# A helical minibinder against an Enterococcus protein

An arginine on a β-strand, next to a loop of mostly small and nonpolar residues, marked this site on an immunoglobulin-like domain-containing protein from Enterococcus. An 85-residue minibinder faced the site with its first and third helices. All structures and binding outcomes here were estimated by computation, and none was measured.

Target sequence: MLEAYGAVLPNEYTIGESYITGKYIGGVAKARIAINGTPQALGGTFDSGLFKYYVGANKIKIDDQVTMTAYDINNRVLESNKSIVVRNNKVGEIDG

Starting binder: NNNGMSPEDRREFLAQARGILEMYLRAADELAAAGADPELVREFRSLAEFTLKAVETDSMSEEEHIALDLRLFALYNKIVAKLAQ

The predicted pose of the binder on its target:
Amino acid sequence: MLEAYGAVLPNEYTIGESYITGKYIGGVAKARIAINGTPQALGGTFDSGLFKYYVGANKIKIDDQVTMTAYDINNRVLESNKSIVVRNNKVGEIDG
Amino acid sequence: NNNGMSPEDRREFLAQARGILEMYLRAADELAAAGADPELVREFRSLAEFTLKAVETDSMSEEEHIALDLRLFALYNKIVAKLAQ
């Protein structure tokens, strides 16, 4: 029942990354994030159980509430408002 | 700015947007074949084509892109709902 089922399992997002990444199951074809309730552009590449959604390095701040909604090819909601954990880089560990 | 968006980031942004818009353009053909309201399908296709061109030419802000994206999403859903009654 791929049309009826789907979910995303996002990795933790580290401030400064250009992409939200993770795994998915089922018929997910597109995703949209919301930052503090404000929707962003529909997007995402979903292939072989892995996904990447371009967000840009400067879009998300540490205190933002970020959720992802997953859709199939026909814009049917497969999972709504999946929370994404936002973290800083550790101070001084990795810098460019 | 001298080192704005990296070439890879720009490529990924374009690929993401283009992928969605190509899905919508294919969907417009399918909706027309299914007997959807032809004026609504034409409006949807025109909006998708306009948005794709604007993305490819970097001629609109991210906020403008999001607004067009939301309009496309709503119009697609309206067409499907009307077709299904």
């Amino acid at each position: 029942m791929l049309e009826a089922y789907g979910a995303v399992l996002p990795n933790e997002y580290t401030i400064g990354e250009s992409y939200i990444t993770g795994k998915y199951i089922g018929g997910v074809a597109k995703a949209r994030i919301a930052i503090n309730g404000t929707p962003q552009a529909l997007g995402g590449t979903f292939d072989s159980g892995l996904f990447k959604y371009y967000v840009g390095a400067n879009k998300i701040k540490i205190d933002d509430q970020v959720t992802m909604t997953a859709y199939d090819i026909n814009n049917r909601v497969l999972e709504s408002n999946k929370s994404i954990v936002v973290r800083n880089n550790k101070v001084g560990e990795i810098d460019g | 700015n001298n080192n704005g968006m990296s070439p890879e980031d720009r490529r990924e942004f374009l690929a993401q947007a283009r992928g969605i818009l190509e899905m919508y353009l294919r969907a417009a053909d399918e909706l027309a074949a299914a007997g959807a309201d032809p004026e609504l399908v034409r409006e949807f296709r025109s909006l998708a084509e306009f948005t794709l061109k604007a993305v490819e030419t970097d001629s609109m802000s991210e906020e403008e892109h999001i607004a067009l994206d939301l309009r496309l999403f709503a119009l697609y859903n309206k067409i499907v709902a009307k077709l299904a009654q």

Each variant made substitutions in the working design, meaning the best binder so far. They were dropped unless the variant took its place.

## Around the target's Leu42 and Asn74

The first variant changed isoleucine 20 to leucine and phenylalanine 73 to asparagine, and its predicted binding fell far below the starting design's. Both original side chains had rested against target Leu42, with binder Phe73 also reaching target Tyr71 and Asn75. The variant could not be placed reliably, perhaps because it reshaped or removed this nonpolar cover.

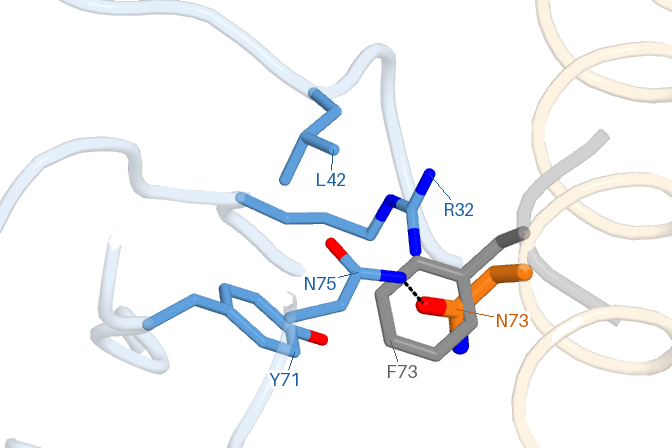
Phenylalanine 73 (gray) to asparagine (orange), with target Leu42, Tyr71 and Asn75 in blue. The close-ups each come from a single predicted structure, whose polar contacts are dashed; a bond that most other predictions lack is treated as absent in the text.

With histidine 65 to tyrosine and tyrosine 76 to arginine, the interface was predicted to bind better, and this became the working design. Binder Tyr65 leaned on target Ala41, which histidine had only grazed. Binder Arg76 kept a hydrogen bond to target Asn74 and added one to the Ile73 backbone. These gains apparently outweighed the nearby positive charge of target Lys30 and some lost contact with target Asn75 and Leu42.

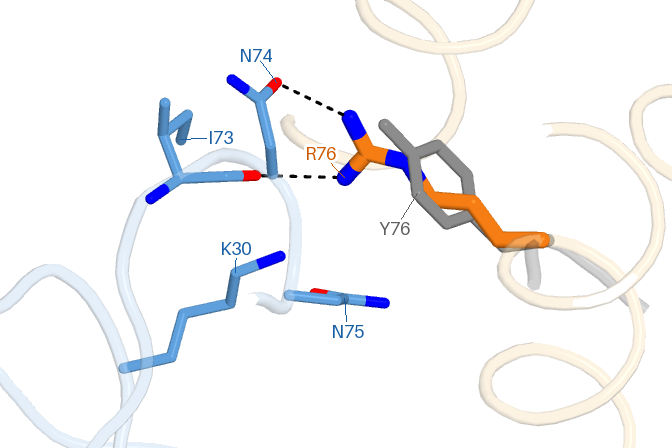
Tyrosine 76 to arginine, beside target Lys30, Ile73, Asn74 and Asn75.

Changing glycine 19 to glutamate and methionine 23 to tyrosine was computed to be unfavorable. Binder Glu19 gained a salt bridge to target Lys30, while Tyr23 gave up methionine's packing against that lysine and hydrogen-bonded to target Asn75 and the Ile73 backbone. Binder Gln16 also stopped packing against target Tyr54. New polar bonds must compete with water and may not have repaid the lost packing.

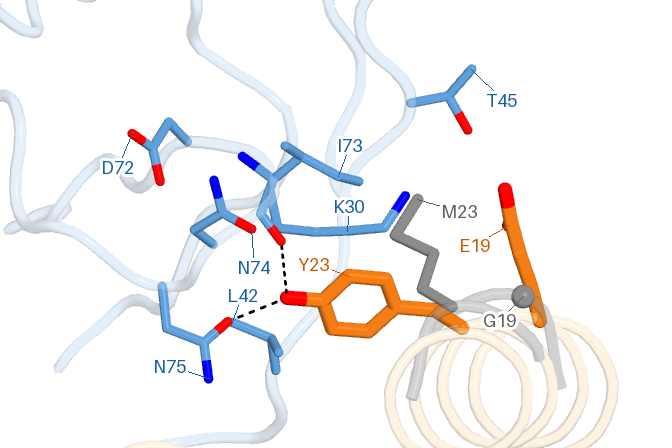
Methionine 23 to tyrosine and glycine 19 to glutamate, near target Lys30, Ile73 and Asn75.

## The rim at target Lys59, Tyr54 and Lys30

Glutamate 62 to asparagine with leucine 70 to glutamine was predicted to destabilize the complex severely. Binder Glu62 had formed a salt bridge with target Lys59, and binder Leu70 had lain against target Arg32 and Pro39. Neutral amides supply neither the charge nor the greasy surface, which may be why no dependable arrangement emerged.

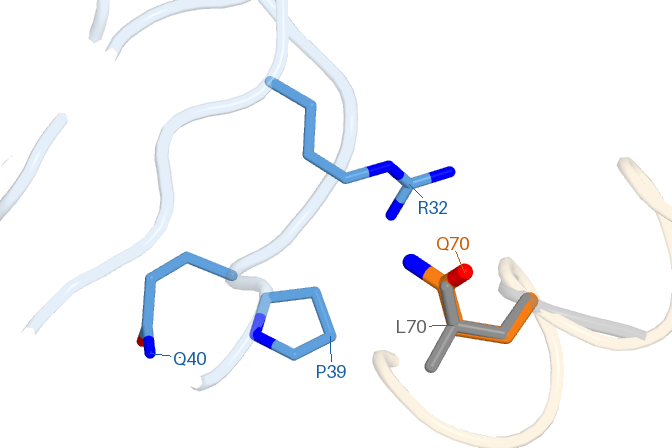
Leucine 70 to glutamine, laid onto the earlier design's pose, with target Arg32, Pro39 and Gln40.

The variant with aspartate 9 to leucine and glutamate 12 to phenylalanine looked like a far worse binder in the model. The acids had hydrogen-bonded to target Ser18 and Tyr19, respectively, and both touched target Tyr54. The variant's position was uncertain, but neither nonpolar side chain could have made those bonds.

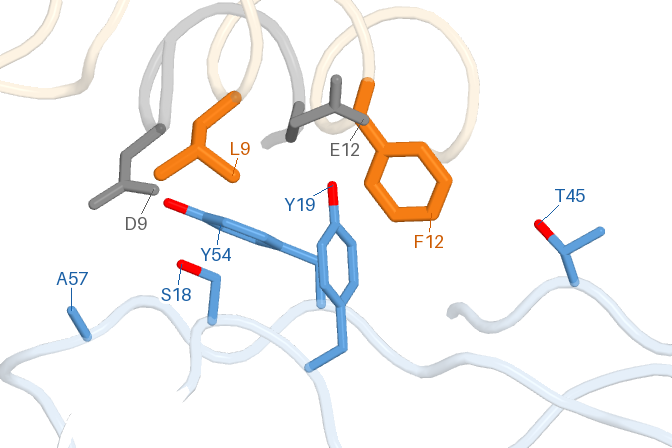
Aspartate 9 to leucine and glutamate 12 to phenylalanine, near target Ser18, Tyr19 and Tyr54.

Methionine 23 to tryptophan with arginine 76 to lysine underperformed the working design in predicted binding. Binder Trp23 kept methionine's contacts and added target Asn75. Binder Lys76 also lay against Asn75 but lacked arginine's hydrogen bonds to target Ile73 and Asn74. Extra bulk and a conserved charge were seemingly no substitute.

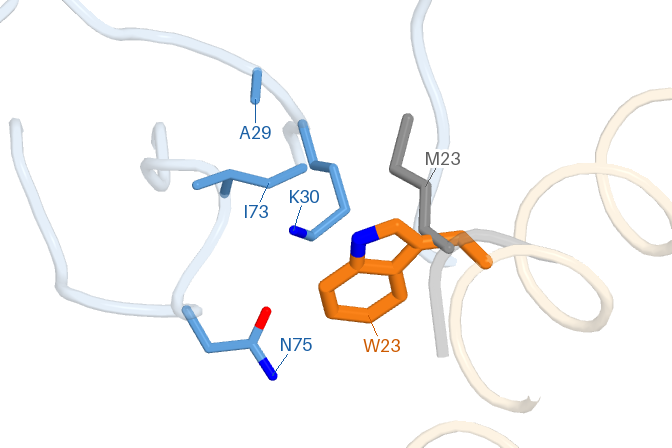
Methionine 23 to tryptophan, beside target Lys30, Ile73 and Asn75.

## Along the target's loop from Pro39 to Gly43

With isoleucine 20 to phenylalanine and isoleucine 66 to aspartate, the interface was expected to bind far worse. Binder Ile20 had fitted against target Lys30, Leu42 and Gly43, and binder Ile66 against target Gln40 and Ala41. No convincing fit remained, possibly because the ring crowded one spot while the other had to bury a charge.

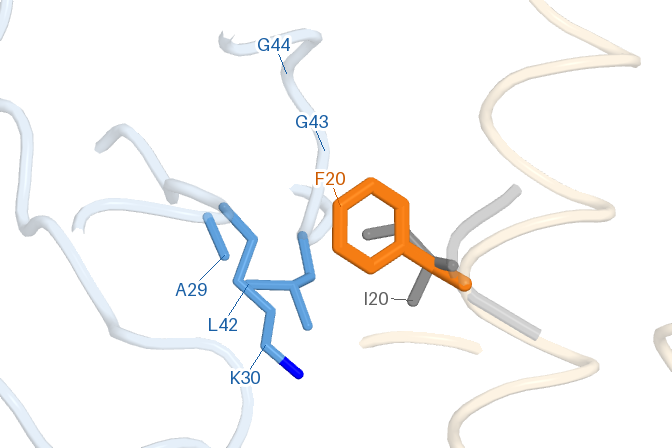
Isoleucine 20 to phenylalanine, with target Lys30, Leu42 and Gly43.

Together, asparagine 3 to aspartate, glutamine 16 to asparagine and arginine 76 to asparagine were predicted to be favorable, and all were carried forward. Binder Asp3 made no lasting contact. The shorter Asn16 hydrogen-bonded to the backbone of target Leu42 instead of Gly44 and Tyr54. Binder Asn76 lost arginine's hydrogen bonds and only brushed target Asn75, but its neighbor Asn77 gained a bond to that residue. Removing a positive charge near target Lys30 may have helped, though no substitution can be credited alone.

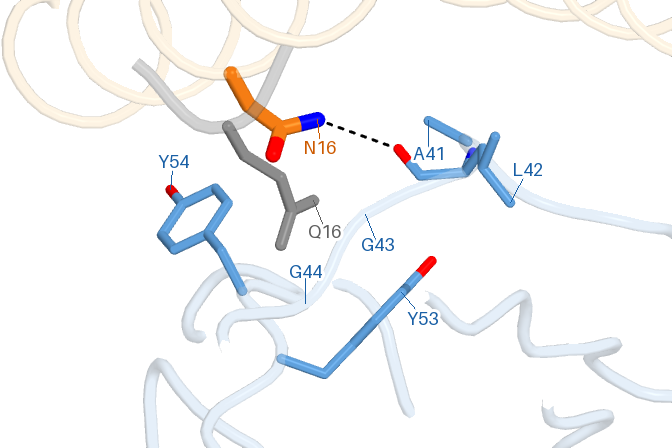
Glutamine 16 to asparagine, among target Leu42, Gly43, Gly44 and Tyr54.

## Between target Arg32 and Asn75

Combining tyrosine 65 to phenylalanine, aspartate 69 to asparagine and asparagine 77 to aspartate greatly destabilized the modelled complex. Binder Tyr65 had touched target Ala41, and binder Asn77 had bonded to target Asn75. Binder Asp69 had both paired with target Arg32 and hydrogen-bonded to the Leu42 backbone. Losing that salt bridge is a plausible reason the variant had no clear placement.

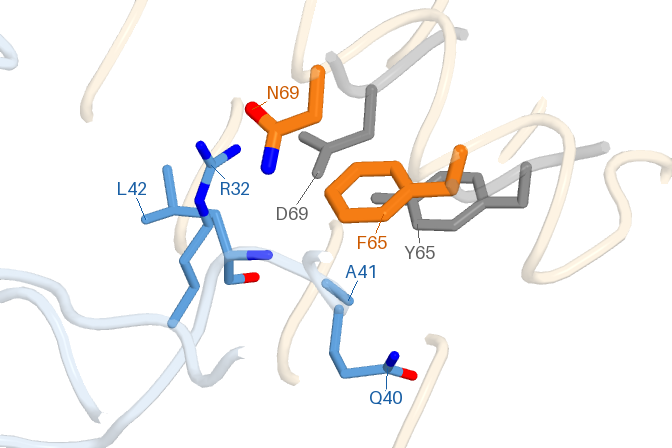
Aspartate 69 to asparagine and tyrosine 65 to phenylalanine, near target Arg32, Ala41 and Leu42.

The variant with asparagine 16 to arginine and aspartate 69 to glutamate looked like a much weaker binder in the prediction. Binder Glu69 preserved aspartate's salt bridge and backbone bond. Binder Arg16 left target Leu42 for Tyr19 and Tyr54, coming close to target Lys52, and binder Asn77 lost its bond to target Asn75. Charge repulsion, strain from the longer acid, or both could have been responsible.

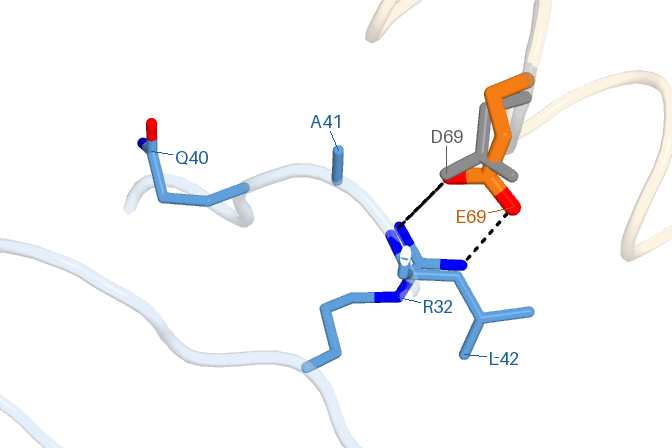
Aspartate 69 to glutamate, with target Arg32, Ala41 and Leu42.

Glycine 19 to glutamate with valine 80 to isoleucine outperformed the working design in predicted binding and replaced it. The contacts explained little: binder Glu19 had no consistent partner this time, and Ile80 merely skimmed target Asn74 and Asn75. Glutamate favors helices more than glycine does, but if that helped here, it had not been enough alongside binder Tyr23.

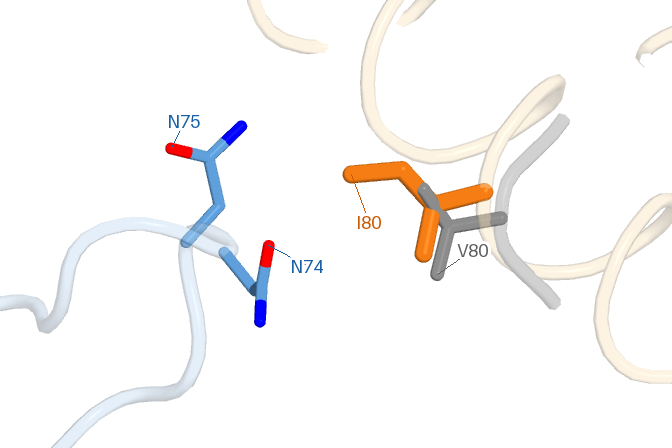
Valine 80 to isoleucine, beside target Asn74 and Asn75.

With asparagine 16 to leucine, aspartate 69 to phenylalanine and asparagine 76 to glutamine, the interface was predicted to bind far worse. In the working design, binder Asn16 now rested on target Tyr54, and binder Asn76 hydrogen-bonded to target Asn75. The variant found no settled position, perhaps chiefly because phenylalanine deprived target Arg32 of its acidic partner.

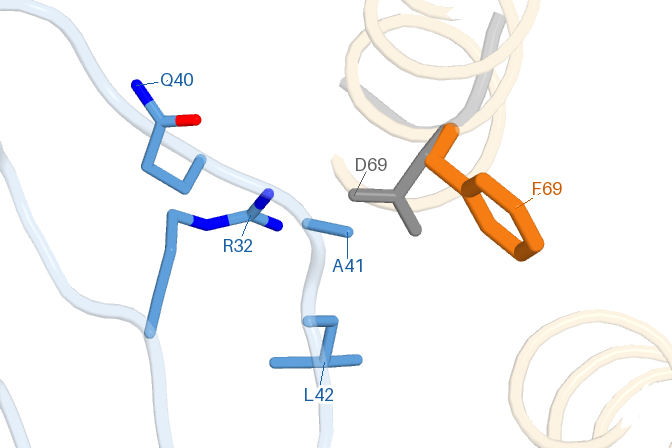
Aspartate 69 to phenylalanine, laid onto the earlier design's pose, with target Arg32 and Leu42.

Tyrosine 65 to asparagine with phenylalanine 73 to tyrosine was computed to be strongly unfavorable. One substitution removed the ring on target Ala41, and the other added a hydroxyl to the ring nestled against target Leu42, Tyr71 and Asn75. Burying that hydroxyl may have been costly, though the structure was too uncertain to tell.

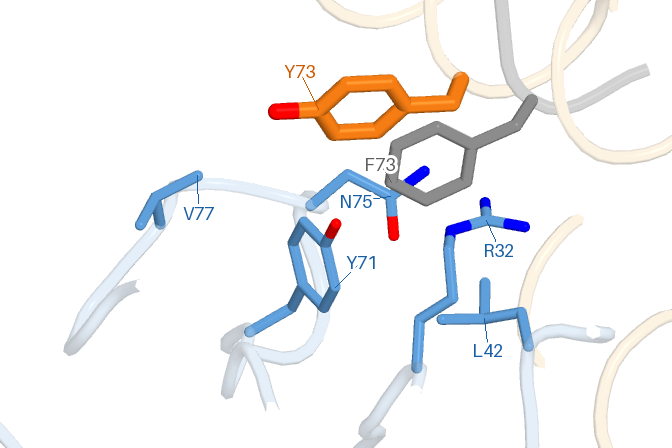
Phenylalanine 73 to tyrosine, among target Arg32, Leu42, Tyr71 and Asn75.

Aspartate 69 to tryptophan with isoleucine 80 to threonine was predicted to destabilize the complex sharply, leaving no trustworthy geometry. Binder Ile80 had made only glancing contact, so the likelier cause was a bulky, neutral ring replacing the acid paired with target Arg32.

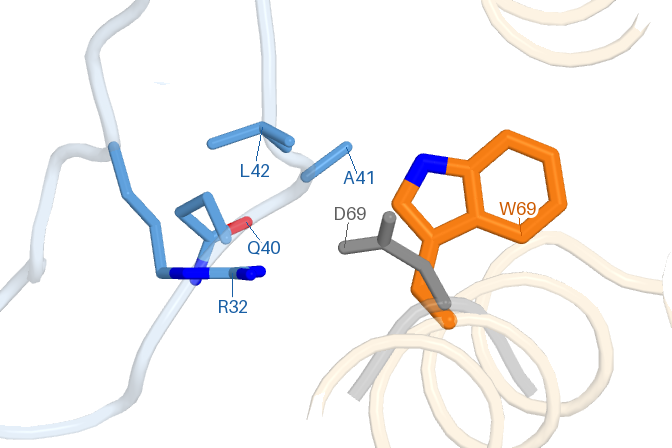
Aspartate 69 to tryptophan, laid onto the earlier design's pose, with target Arg32 and Leu42.

## Packing at target Tyr54, Pro39 and Leu42

The variant with phenylalanine 13 to tryptophan and leucine 70 to arginine looked like a far poorer binder in the model. Binder Phe13 had sat against target Tyr54, where tryptophan may have been too large. Binder Arg70 would presumably have been repelled by target Arg32, although the variant's orientation was unresolved.

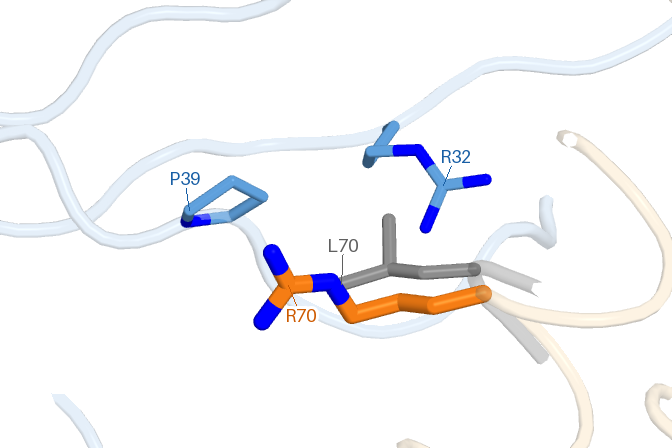
Leucine 70 to arginine, beside target Arg32 and Pro39.

Aspartate 9 to tyrosine with isoleucine 66 to glutamine fell far short of the working design in predicted binding. Binder Asp9 had made a backbone hydrogen bond with target Tyr54, and binder Ile66 had covered target Gln40 and Ala41. Added bulk at the first site or polarity at the second could explain why no credible complex formed.

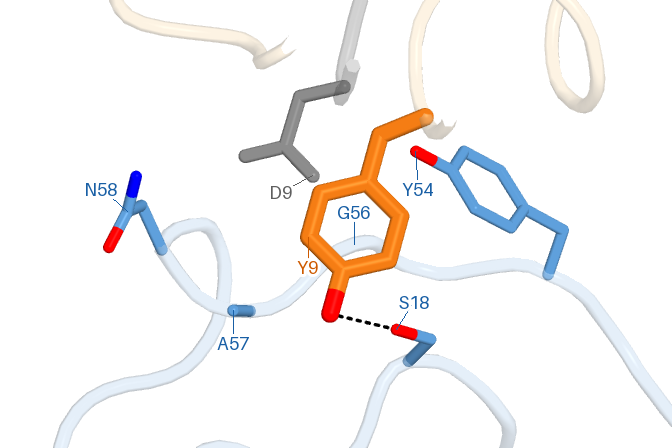
Aspartate 9 to tyrosine, near target Ser18, Tyr54 and Ala57.

With tyrosine 24 to serine and leucine 70 to glutamine, the interface was expected to bind much worse. Binder Tyr24 had pressed on target Leu42, whereas serine only grazed target Lys30. Binder Gln70 hardly reached target Arg32 and Pro39. Binder Asp9 gained a hydrogen bond to target Tyr54 while binder Asn77 lost its own to target Asn75, so thinner packing seemed the main problem.

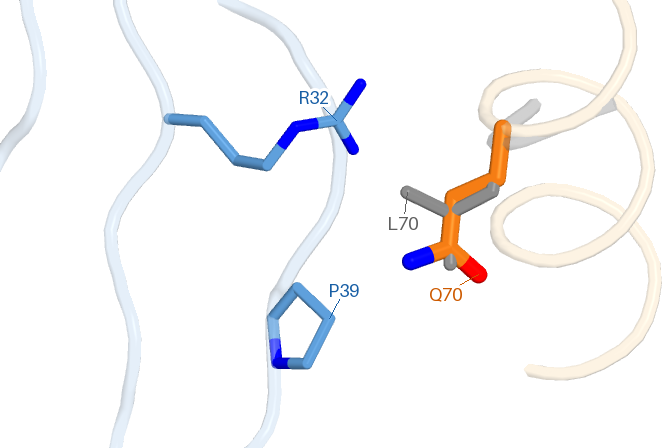
Leucine 70 to glutamine, with target Arg32 and Pro39.

Changing isoleucine 20 to glycine, tyrosine 65 to phenylalanine and asparagine 76 to serine was predicted to be unfavorable. Binder Phe65 still touched target Ala41, and binder Ser76 still bonded to target Asn75. Glycine, however, gave up the contact with target Leu42 and Gly43. Nearby adjustments, including binder Met23 meeting target Leu42, apparently did not compensate.

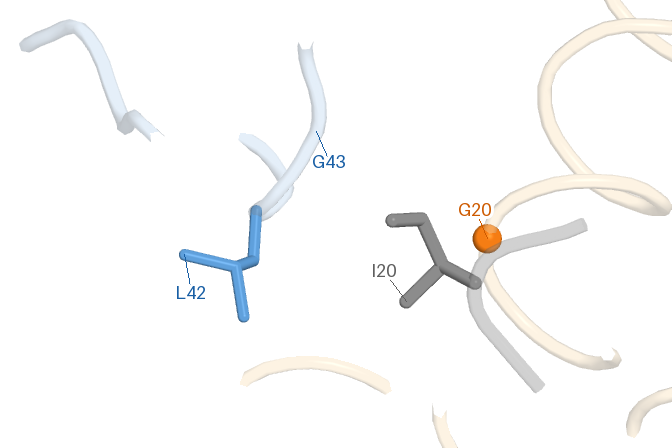
Isoleucine 20 to glycine, beside target Leu42 and Gly43.

## The whole interface

The best design was the variant that introduced binder Glu19 and Ile80 together, inheriting Asp3, Asn16, Tyr65 and Asn76. It was predicted to bind far better than the start, with a confidently modelled interface.

Final binder: NNDGMSPEDRREFLANAREILEMYLRAADELAAAGADPELVREFRSLAEFTLKAVETDSMSEEEYIALDLRLFALNNKIIAKLAQ

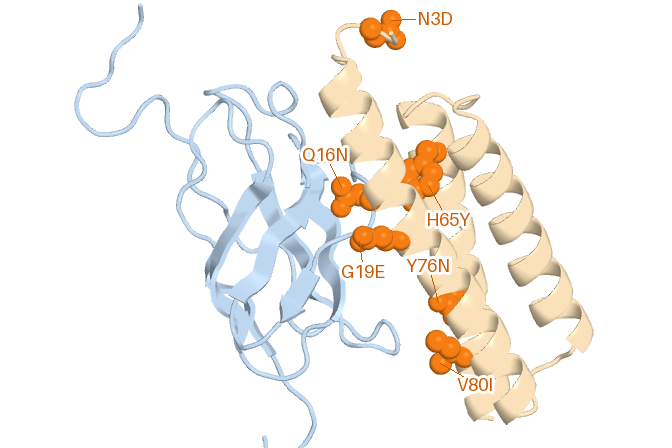
The final complex, with the target pale blue, the binder pale orange and side chains that differ from the start as orange spheres.

Because substitutions always came in groups, the lessons for individual positions are inferences. On the binder's third helix, the predictions favored a short acid, Asp69, meeting target Arg32 and the Leu42 backbone. Around it they favored nonpolar Ile66, Leu70 and Phe73 and aromatic Tyr65, covering the target from Pro39 to Leu42. Polar residues suited the ends, with binder Glu62 at target Lys59 and the binder's neutral Asn76 and Asn77 at target Asn75.

On the first helix, the predictions favored binder Asp9, Glu12, Phe13 and Asn16 around target Tyr54, binder Ile20 and Tyr24 against target Leu42, and flexible binder Met23 along target Lys30. They disfavored variants that replaced binder Asp69, even with glutamate, made the third helix's nonpolar patch polar, or put larger rings into the first helix's packing positions.